The starting design is a 90-residue helical minibinder against a Roadblock/LAMTOR2 domain-containing protein from a Chloroflexota bacterium.

Target sequence: MTTKLTELLRTFQASTPGVLGAGVISADGFAIASELPQSVEERRVAAMAAAMLALGEQTTTEFEHGRLKRVFIEGTDGYTIIMSVGTEAVLSVVARKDAKLGLVFLQMERTAQALREAMA

Starting binder: NNVDTPETREVAEEAQEEIRELARELVRNGGRIEEGRFAEIARRLSRKIIGLSDINARKVLRIVRRLAKETNSLALTLLLVILIFAVADR

The structures and binding effects described here all come from computation, and nothing has been measured.

The binder presents its third and fourth helices. Helix 3 lies over the target's Ala27, Asp28 and Phe30 and reaches the acidic Glu57 and Glu88. Helix 4 follows an alanine-rich target helix, from Gln58 at one end to Arg43 and Arg44 at the other. Each variant is compared with its parent, the best design up to that point.

## L80Q

Binder Leu80, in helix 4, only grazes the target's Ala54. Of the two, the parent and the L80Q variant, the better predicted binder is the variant, which becomes the parent. Gln80 lightly touches target Ala27 and Ala54, and binder Leu74 now rests against target Gln58, while a few contacts near the binder's C-terminus lapse. These small shifts do not clearly explain the gain.

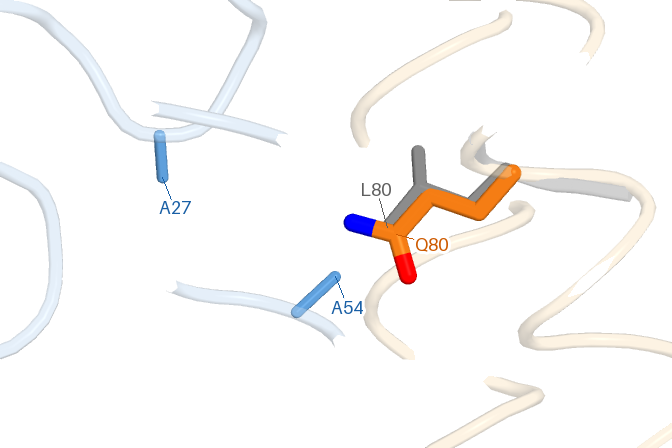
L80Q beside target Ala27 and Ala54, with the old side chain gray, the new one orange and target residues blue. Only one of the repeated predictions is pictured each time, with dashes for its possible hydrogen bonds; some don't hold up in repeat predictions, and the text doesn't count them.

## A88S+R90F

At the binder's C-terminus, the backbone of Ala88 hydrogen-bonds to target Arg43, which Arg90 just brushes. A88S+R90F seems to diminish predicted affinity, and the parent stays. Phe90 leans on target Arg44, but Ser88 makes only glancing contact with target Arg43 and Ala47, and binder Asp89 loses its salt bridge to Arg44. The new ring may be a poor trade for that charge pair, though either swap could be responsible.

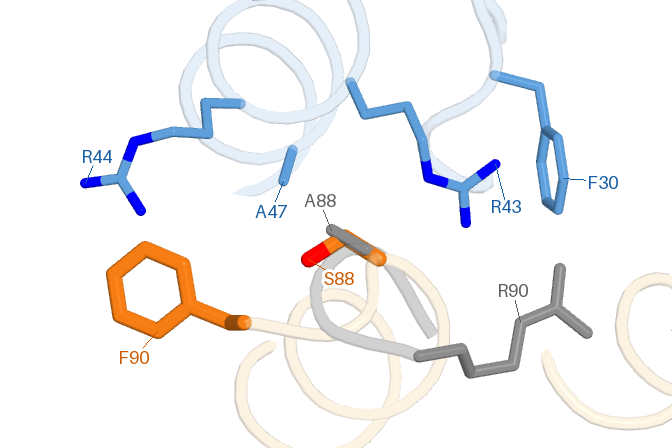
A88S+R90F with target Phe30, Arg43, Arg44 and Ala47.

## N72G+F85M

Binder Asn72, in the loop before helix 4, hydrogen-bonds to target Gln58, and Phe85 in that helix covers target Ala47 and Ala51. The N72G+F85M variant's predicted affinity increases, and both swaps carry forward. Gly72 bonds to Gln58 through its backbone, and Met85 lies against target Ala47 and Met48. Binder Thr77 and Val81 gain packing with target Gln58 and Leu55, respectively. A more pliable loop and a slimmer side chain may let helix 4 settle closer, but their contributions cannot be separated.

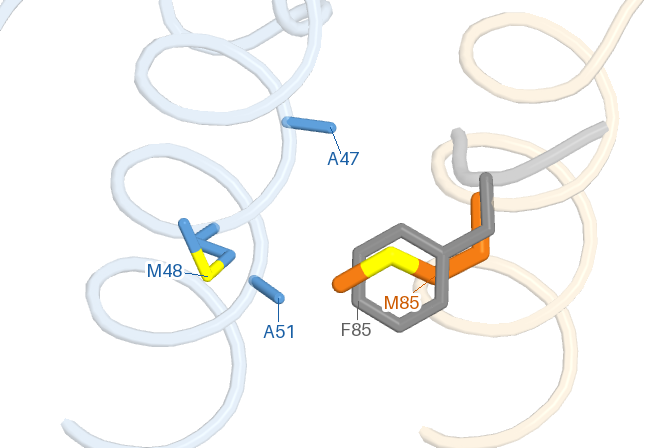
F85M with target Ala47, Met48 and Ala51.

## R65V

From helix 3, binder Arg65 forms salt bridges with target Glu57 and Glu88, hydrogen-bonds to the backbone of Thr87 and rests on Ala27. If R65V is applied, binding is expected to go down sharply, so the parent stands. Val65 keeps only the Ala27 contact. Binder Lys69 picks up the Thr87 backbone but gives up its own salt bridge to Glu57. A short hydrocarbon side chain probably leaves this acidic patch without the charged partner it needs.

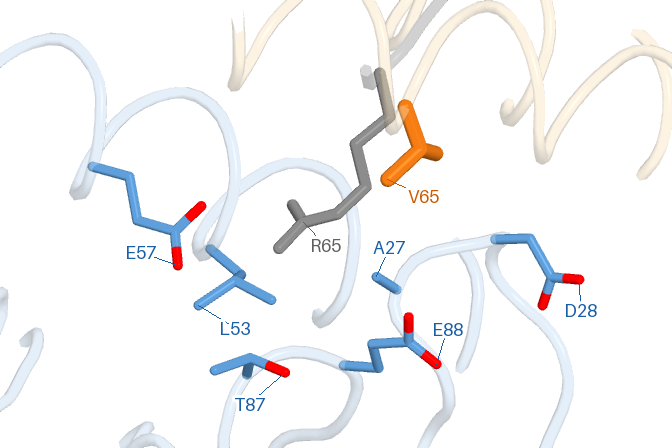
R65V among target Ala27, Asp28, Leu53, Glu57, Thr87 and Glu88.

## A88N

Binder Ala88, at the end of helix 4, holds target Arg43 through its backbone. What A88N does in the model is greatly reduce binding, and it is dropped. Asn88 retains that bond, adds another to the backbone of target Gly29 and touches Ala47, so the contacts do not explain the loss. Possibly the site suits a small nonpolar residue, and the amide sheds water at too high a cost.

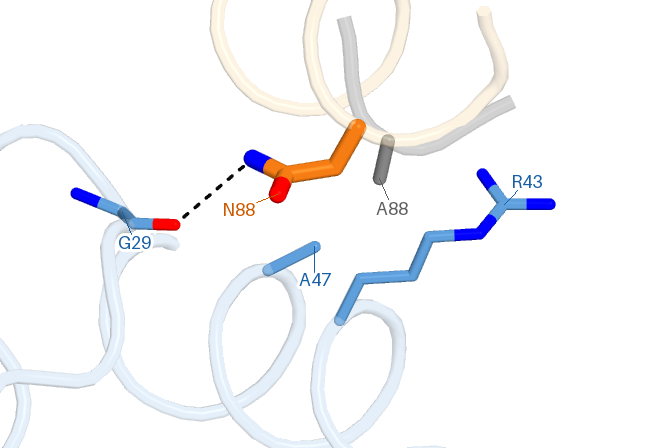
A88N with target Gly29, Arg43 and Ala47.

## I41V+S46Q+L74R

Binder Ile41 and Ser46, in helix 2, have no lasting contact with the target, while Leu74, early in helix 4, lies against target Gln58. Under I41V+S46Q+L74R, interaction with the target is predicted to be favoured, and all three swaps enter the parent. Val41 and Gln46 stay off the interface. Arg74 keeps the Gln58 packing and adds a salt bridge to target Glu62, while binder Thr77 leaves target Ala54. Position 74 is the likeliest source of the gain, although this variant alone cannot show it.

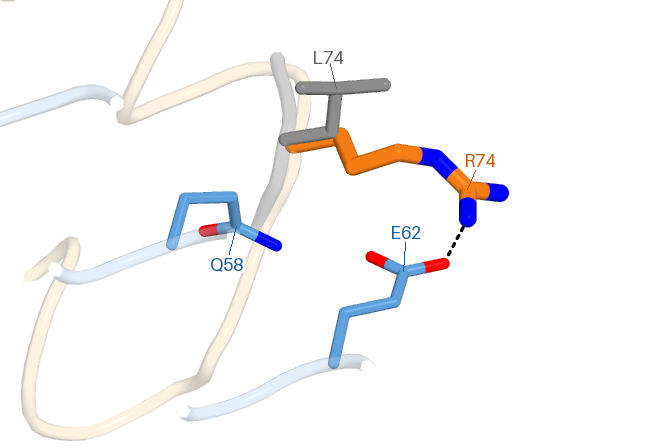
L74R with target Gln58 and Glu62.

## I84K

Binder Ile84, in helix 4, sits on the target's Ala47 and Ala50. Between the parent and the I84K variant, the parent is by far the better predicted binder and is kept. Lys84 hydrogen-bonds to the backbones of target Ala27 and Ala50 and presses against Asp28 and Ala50. Meanwhile, salt bridges break between binder Arg58 and target Asp28, and from binder Arg65 and Lys69 to target Glu57. A charge on this nonpolar surface is probably costly, and it appears to disturb helix 3 as well.

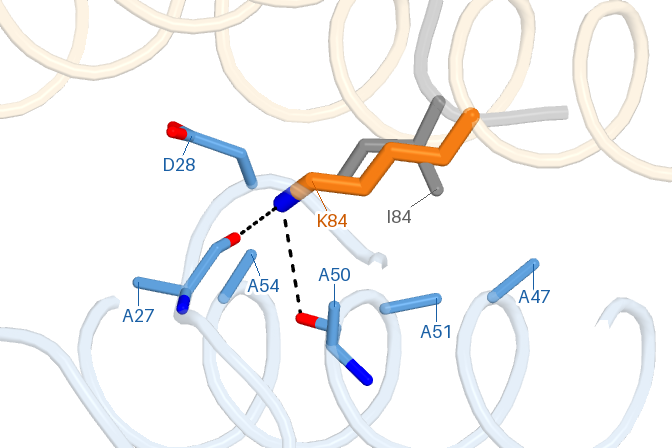
I84K among target Ala27, Asp28, Ala47, Ala50, Ala51 and Ala54.

## R74L

Binder Arg74 lies along target Gln58 and pairs with Glu62. R74L, which restores the original residue, seems to weaken predicted affinity, so arginine stays. Leu74 still meets Gln58 but not Glu62, and binder Met85 comes away from target Met48. Since Val41 and Gln46 remain, this variant supports crediting position 74 with at least part of the earlier gain. Arginine's length and flexibility may matter here as well as its charge.

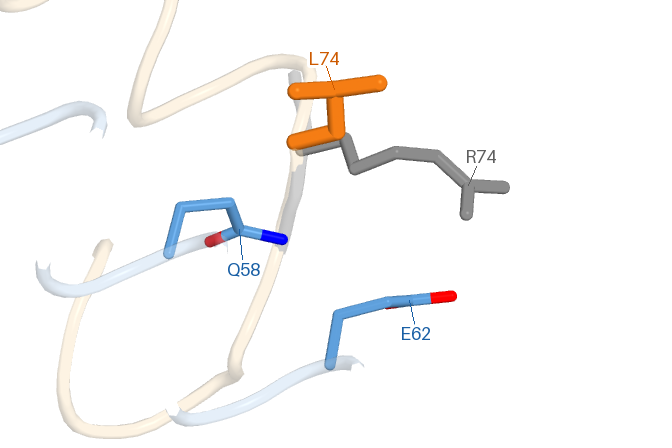
R74L with target Gln58 and Glu62.

## K69Y

Binder Lys69, in helix 3, forms a salt bridge with target Glu57. The K69Y variant's computed affinity falls steeply, leaving the parent in place. Tyr69 hydrogen-bonds to the target's Arg67 instead. A neutral ring is likely a poor substitute for a positive charge beside the target's glutamates.

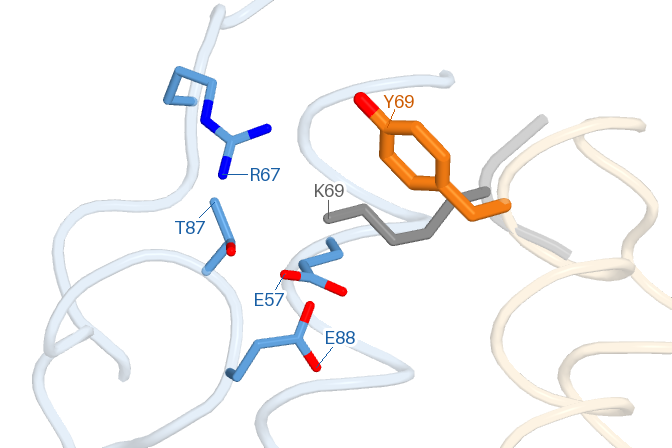
K69Y with target Glu57, Arg67, Thr87 and Glu88.

## L61E

Binder Leu61, also in helix 3, rests against target Asp28. With L61E applied, binding is predicted to go far down, and the swap is discarded. The variant has no reliably modelled position on the target, so its contacts cannot be read. A reasonable inference is that a carboxylate next to Asp28 is both repelled and hard to bury.

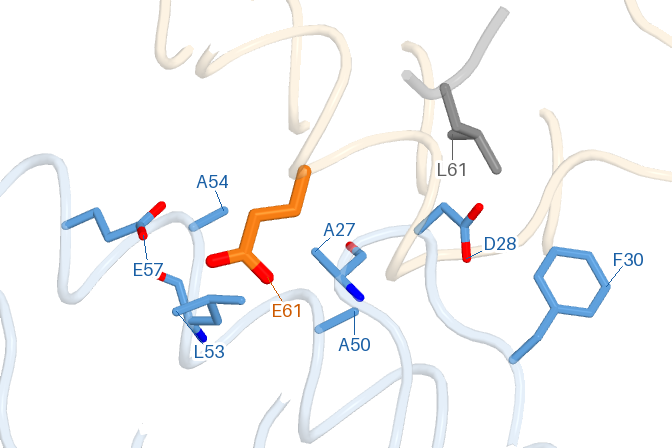
L61E laid onto the parent's pose, with target Ala27, Asp28, Phe30, Ala50, Leu53, Ala54 and Glu57.

## K69L+R74H

Binder Lys69 pairs with target Glu57, and Arg74 with target Glu62 while lying along Gln58. What K69L+R74H does is cut predicted binding heavily, and the parent remains. Leu69 touches Glu57 without balancing its charge. His74 hydrogen-bonds to Gln58 and Glu62, and binder Met85 loses target Met48. Both salt bridges are gone; K69Y makes position 69 a plausible cause, but neither swap is isolated.

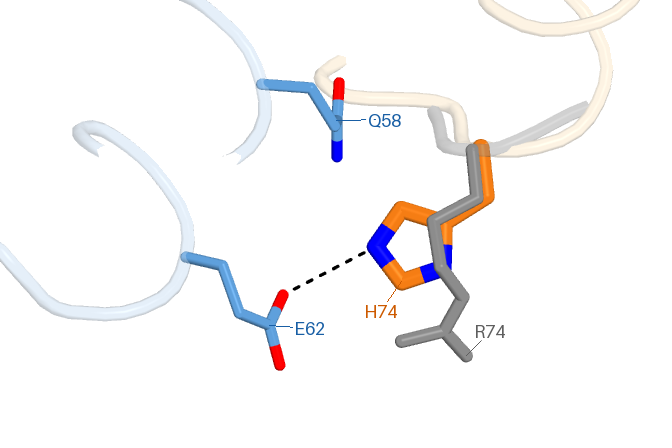
R74H with target Gln58 and Glu62.

## R74F+I84K

In helix 4, binder Arg74 engages target Gln58 and Glu62, and Ile84 covers target Ala47 and Ala50. Under R74F+I84K, the modelled interaction is strongly disfavoured, and neither swap is kept. Phe74 scarcely reaches Gln58, and Lys84 lies against target Asp28 and Ala50. Binder Arg58 and Leu61 lose their packing with Asp28, and Arg65 its salt bridge to target Glu57. I84K is very damaging alone, so this says little about phenylalanine.

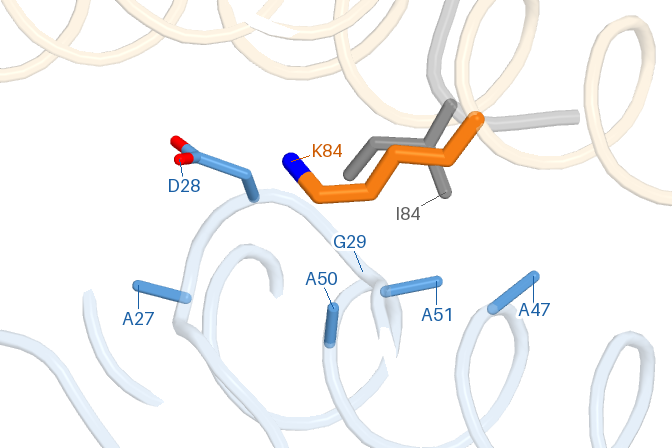
I84K with target Ala27, Asp28, Gly29, Ala47, Ala50 and Ala51.

## K69L+R74L+M85R

Binder Lys69 and Arg74 pair with target Glu57 and Glu62, and Met85 lies on target Ala47 and Met48. Of the parent and the K69L+R74L+M85R variant, the parent is predicted to bind much better and is retained. Leu69 rests on Glu57, Leu74 hardly meets target Gln58, and Arg85 finds no stable partner. Binder Val81 also leaves target Leu55. R74L costs something alone, and the lost charge at 69 and lost packing at 85 probably add to it.

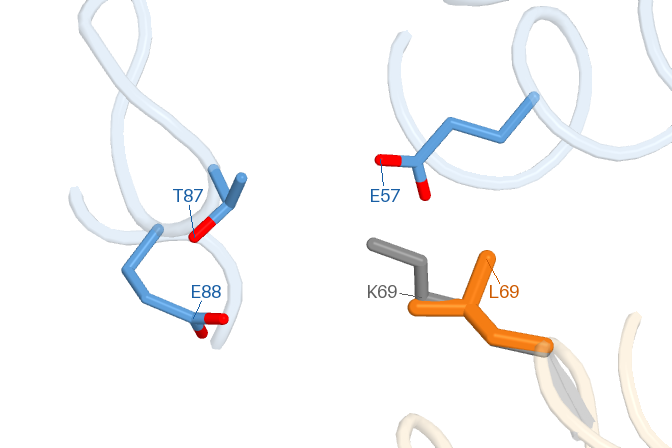
K69L with target Glu57, Thr87 and Glu88.

## R74Y

Binder Arg74 spans target Gln58 and Glu62. R74Y seems to diminish modelled affinity severely, and the parent is unchanged. Tyr74 only skims both residues, and binder Thr77 regains target Ala54. A broad, rigid ring apparently cannot lie along Gln58 as a flexible chain does.

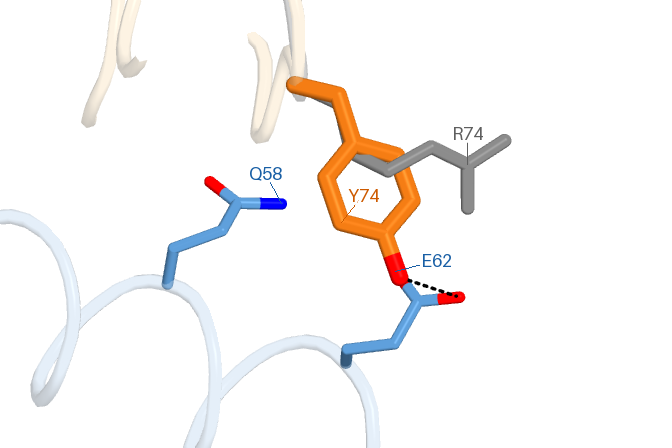
R74Y with target Gln58 and Glu62.

## R74M

This swap also replaces binder Arg74, the partner of target Gln58 and Glu62. The R74M variant's predicted affinity is roughly maintained, and the parent stays. Met74 lies against Gln58 with no salt bridge, and binder Thr77 again meets target Ala54. The Glu62 charge pair therefore looks dispensable. Arginine and methionine share a long, flexible chain, which may fit better than branched leucine or aromatic tyrosine.

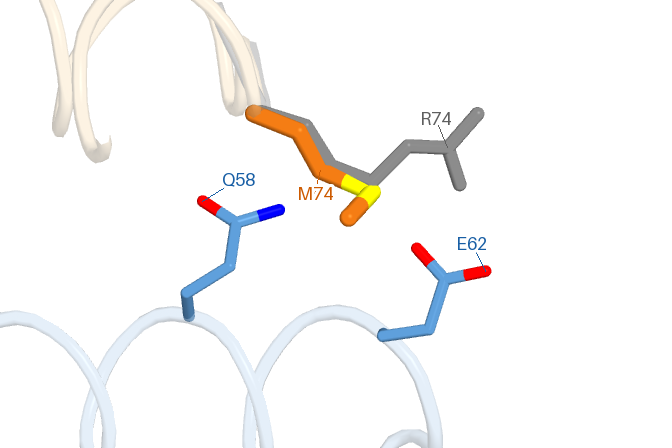
R74M with target Gln58 and Glu62.

## R58M+K69R+R74E

Binder Arg58, in helix 3, lies against target Asp28 and Phe30 and forms a salt bridge with Asp28. Binder Lys69 and Arg74 pair with target Glu57 and Glu62. If R58M+K69R+R74E is applied, binding is expected to go down, so the parent holds. Met58 keeps only Phe30. Arg69 preserves the Glu57 salt bridge, but binder Arg65 loses its own. Glu74 rests on target Gln58, with its negative charge close to Glu62. The lost pairs and this repulsion could each contribute.

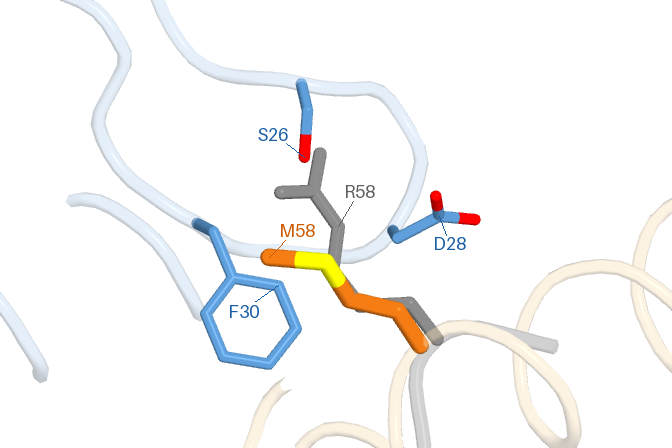
R58M with target Ser26, Asp28 and Phe30.

## The resulting design

The best design overall carries I41V+S46Q+N72G+L74R+L80Q+F85M. It is predicted to bind far better than the start, with a confidently modelled interface.

Final binder: NNVDTPETREVAEEAQEEIRELARELVRNGGRIEEGRFAEVARRLQRKIIGLSDINARKVLRIVRRLAKETGSRALTLLQVILIMAVADR

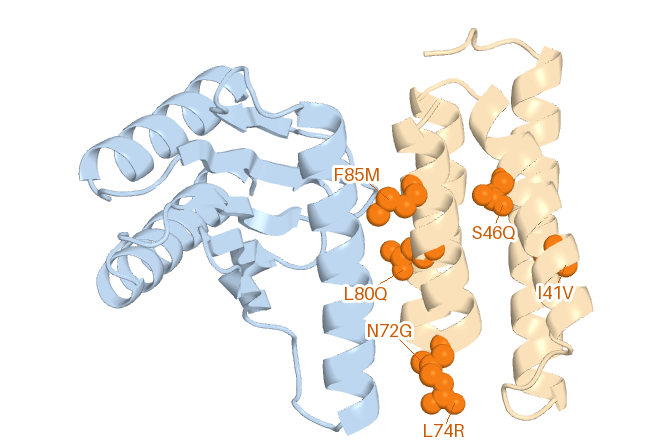
The whole final complex, with the target pale blue, the binder pale orange and side chains that differ from the start as orange spheres.

The predictions favor a binder that meets the target's acidic patch with positive charge and its alanine-rich helix with nonpolar side chains. On binder helix 3, Arg65 and Lys69 should keep their pairing with target Glu57, with Arg65 also reaching Glu88. Position 61, against target Asp28, is best left as leucine and kept free of negative charge. Binder Arg58 also pairs with Asp28, though it is never changed alone.

On binder helix 4, the models favor Ile84 over target Ala47 and Ala50, flanked by Val81 and Met85, with glutamine at 80 and a small alanine at 88. Gly72 and Met85 are supported only as a pair. Position 74 prefers a long, flexible side chain along target Gln58, either arginine or methionine. The swaps to avoid put lysine at 84, asparagine at 88 or tyrosine at 74, or remove the charge at 65 or 69. New hydrogen bonds at 69, 84 and 88 all accompany large predicted losses, so an added contact is not enough reason to keep a swap.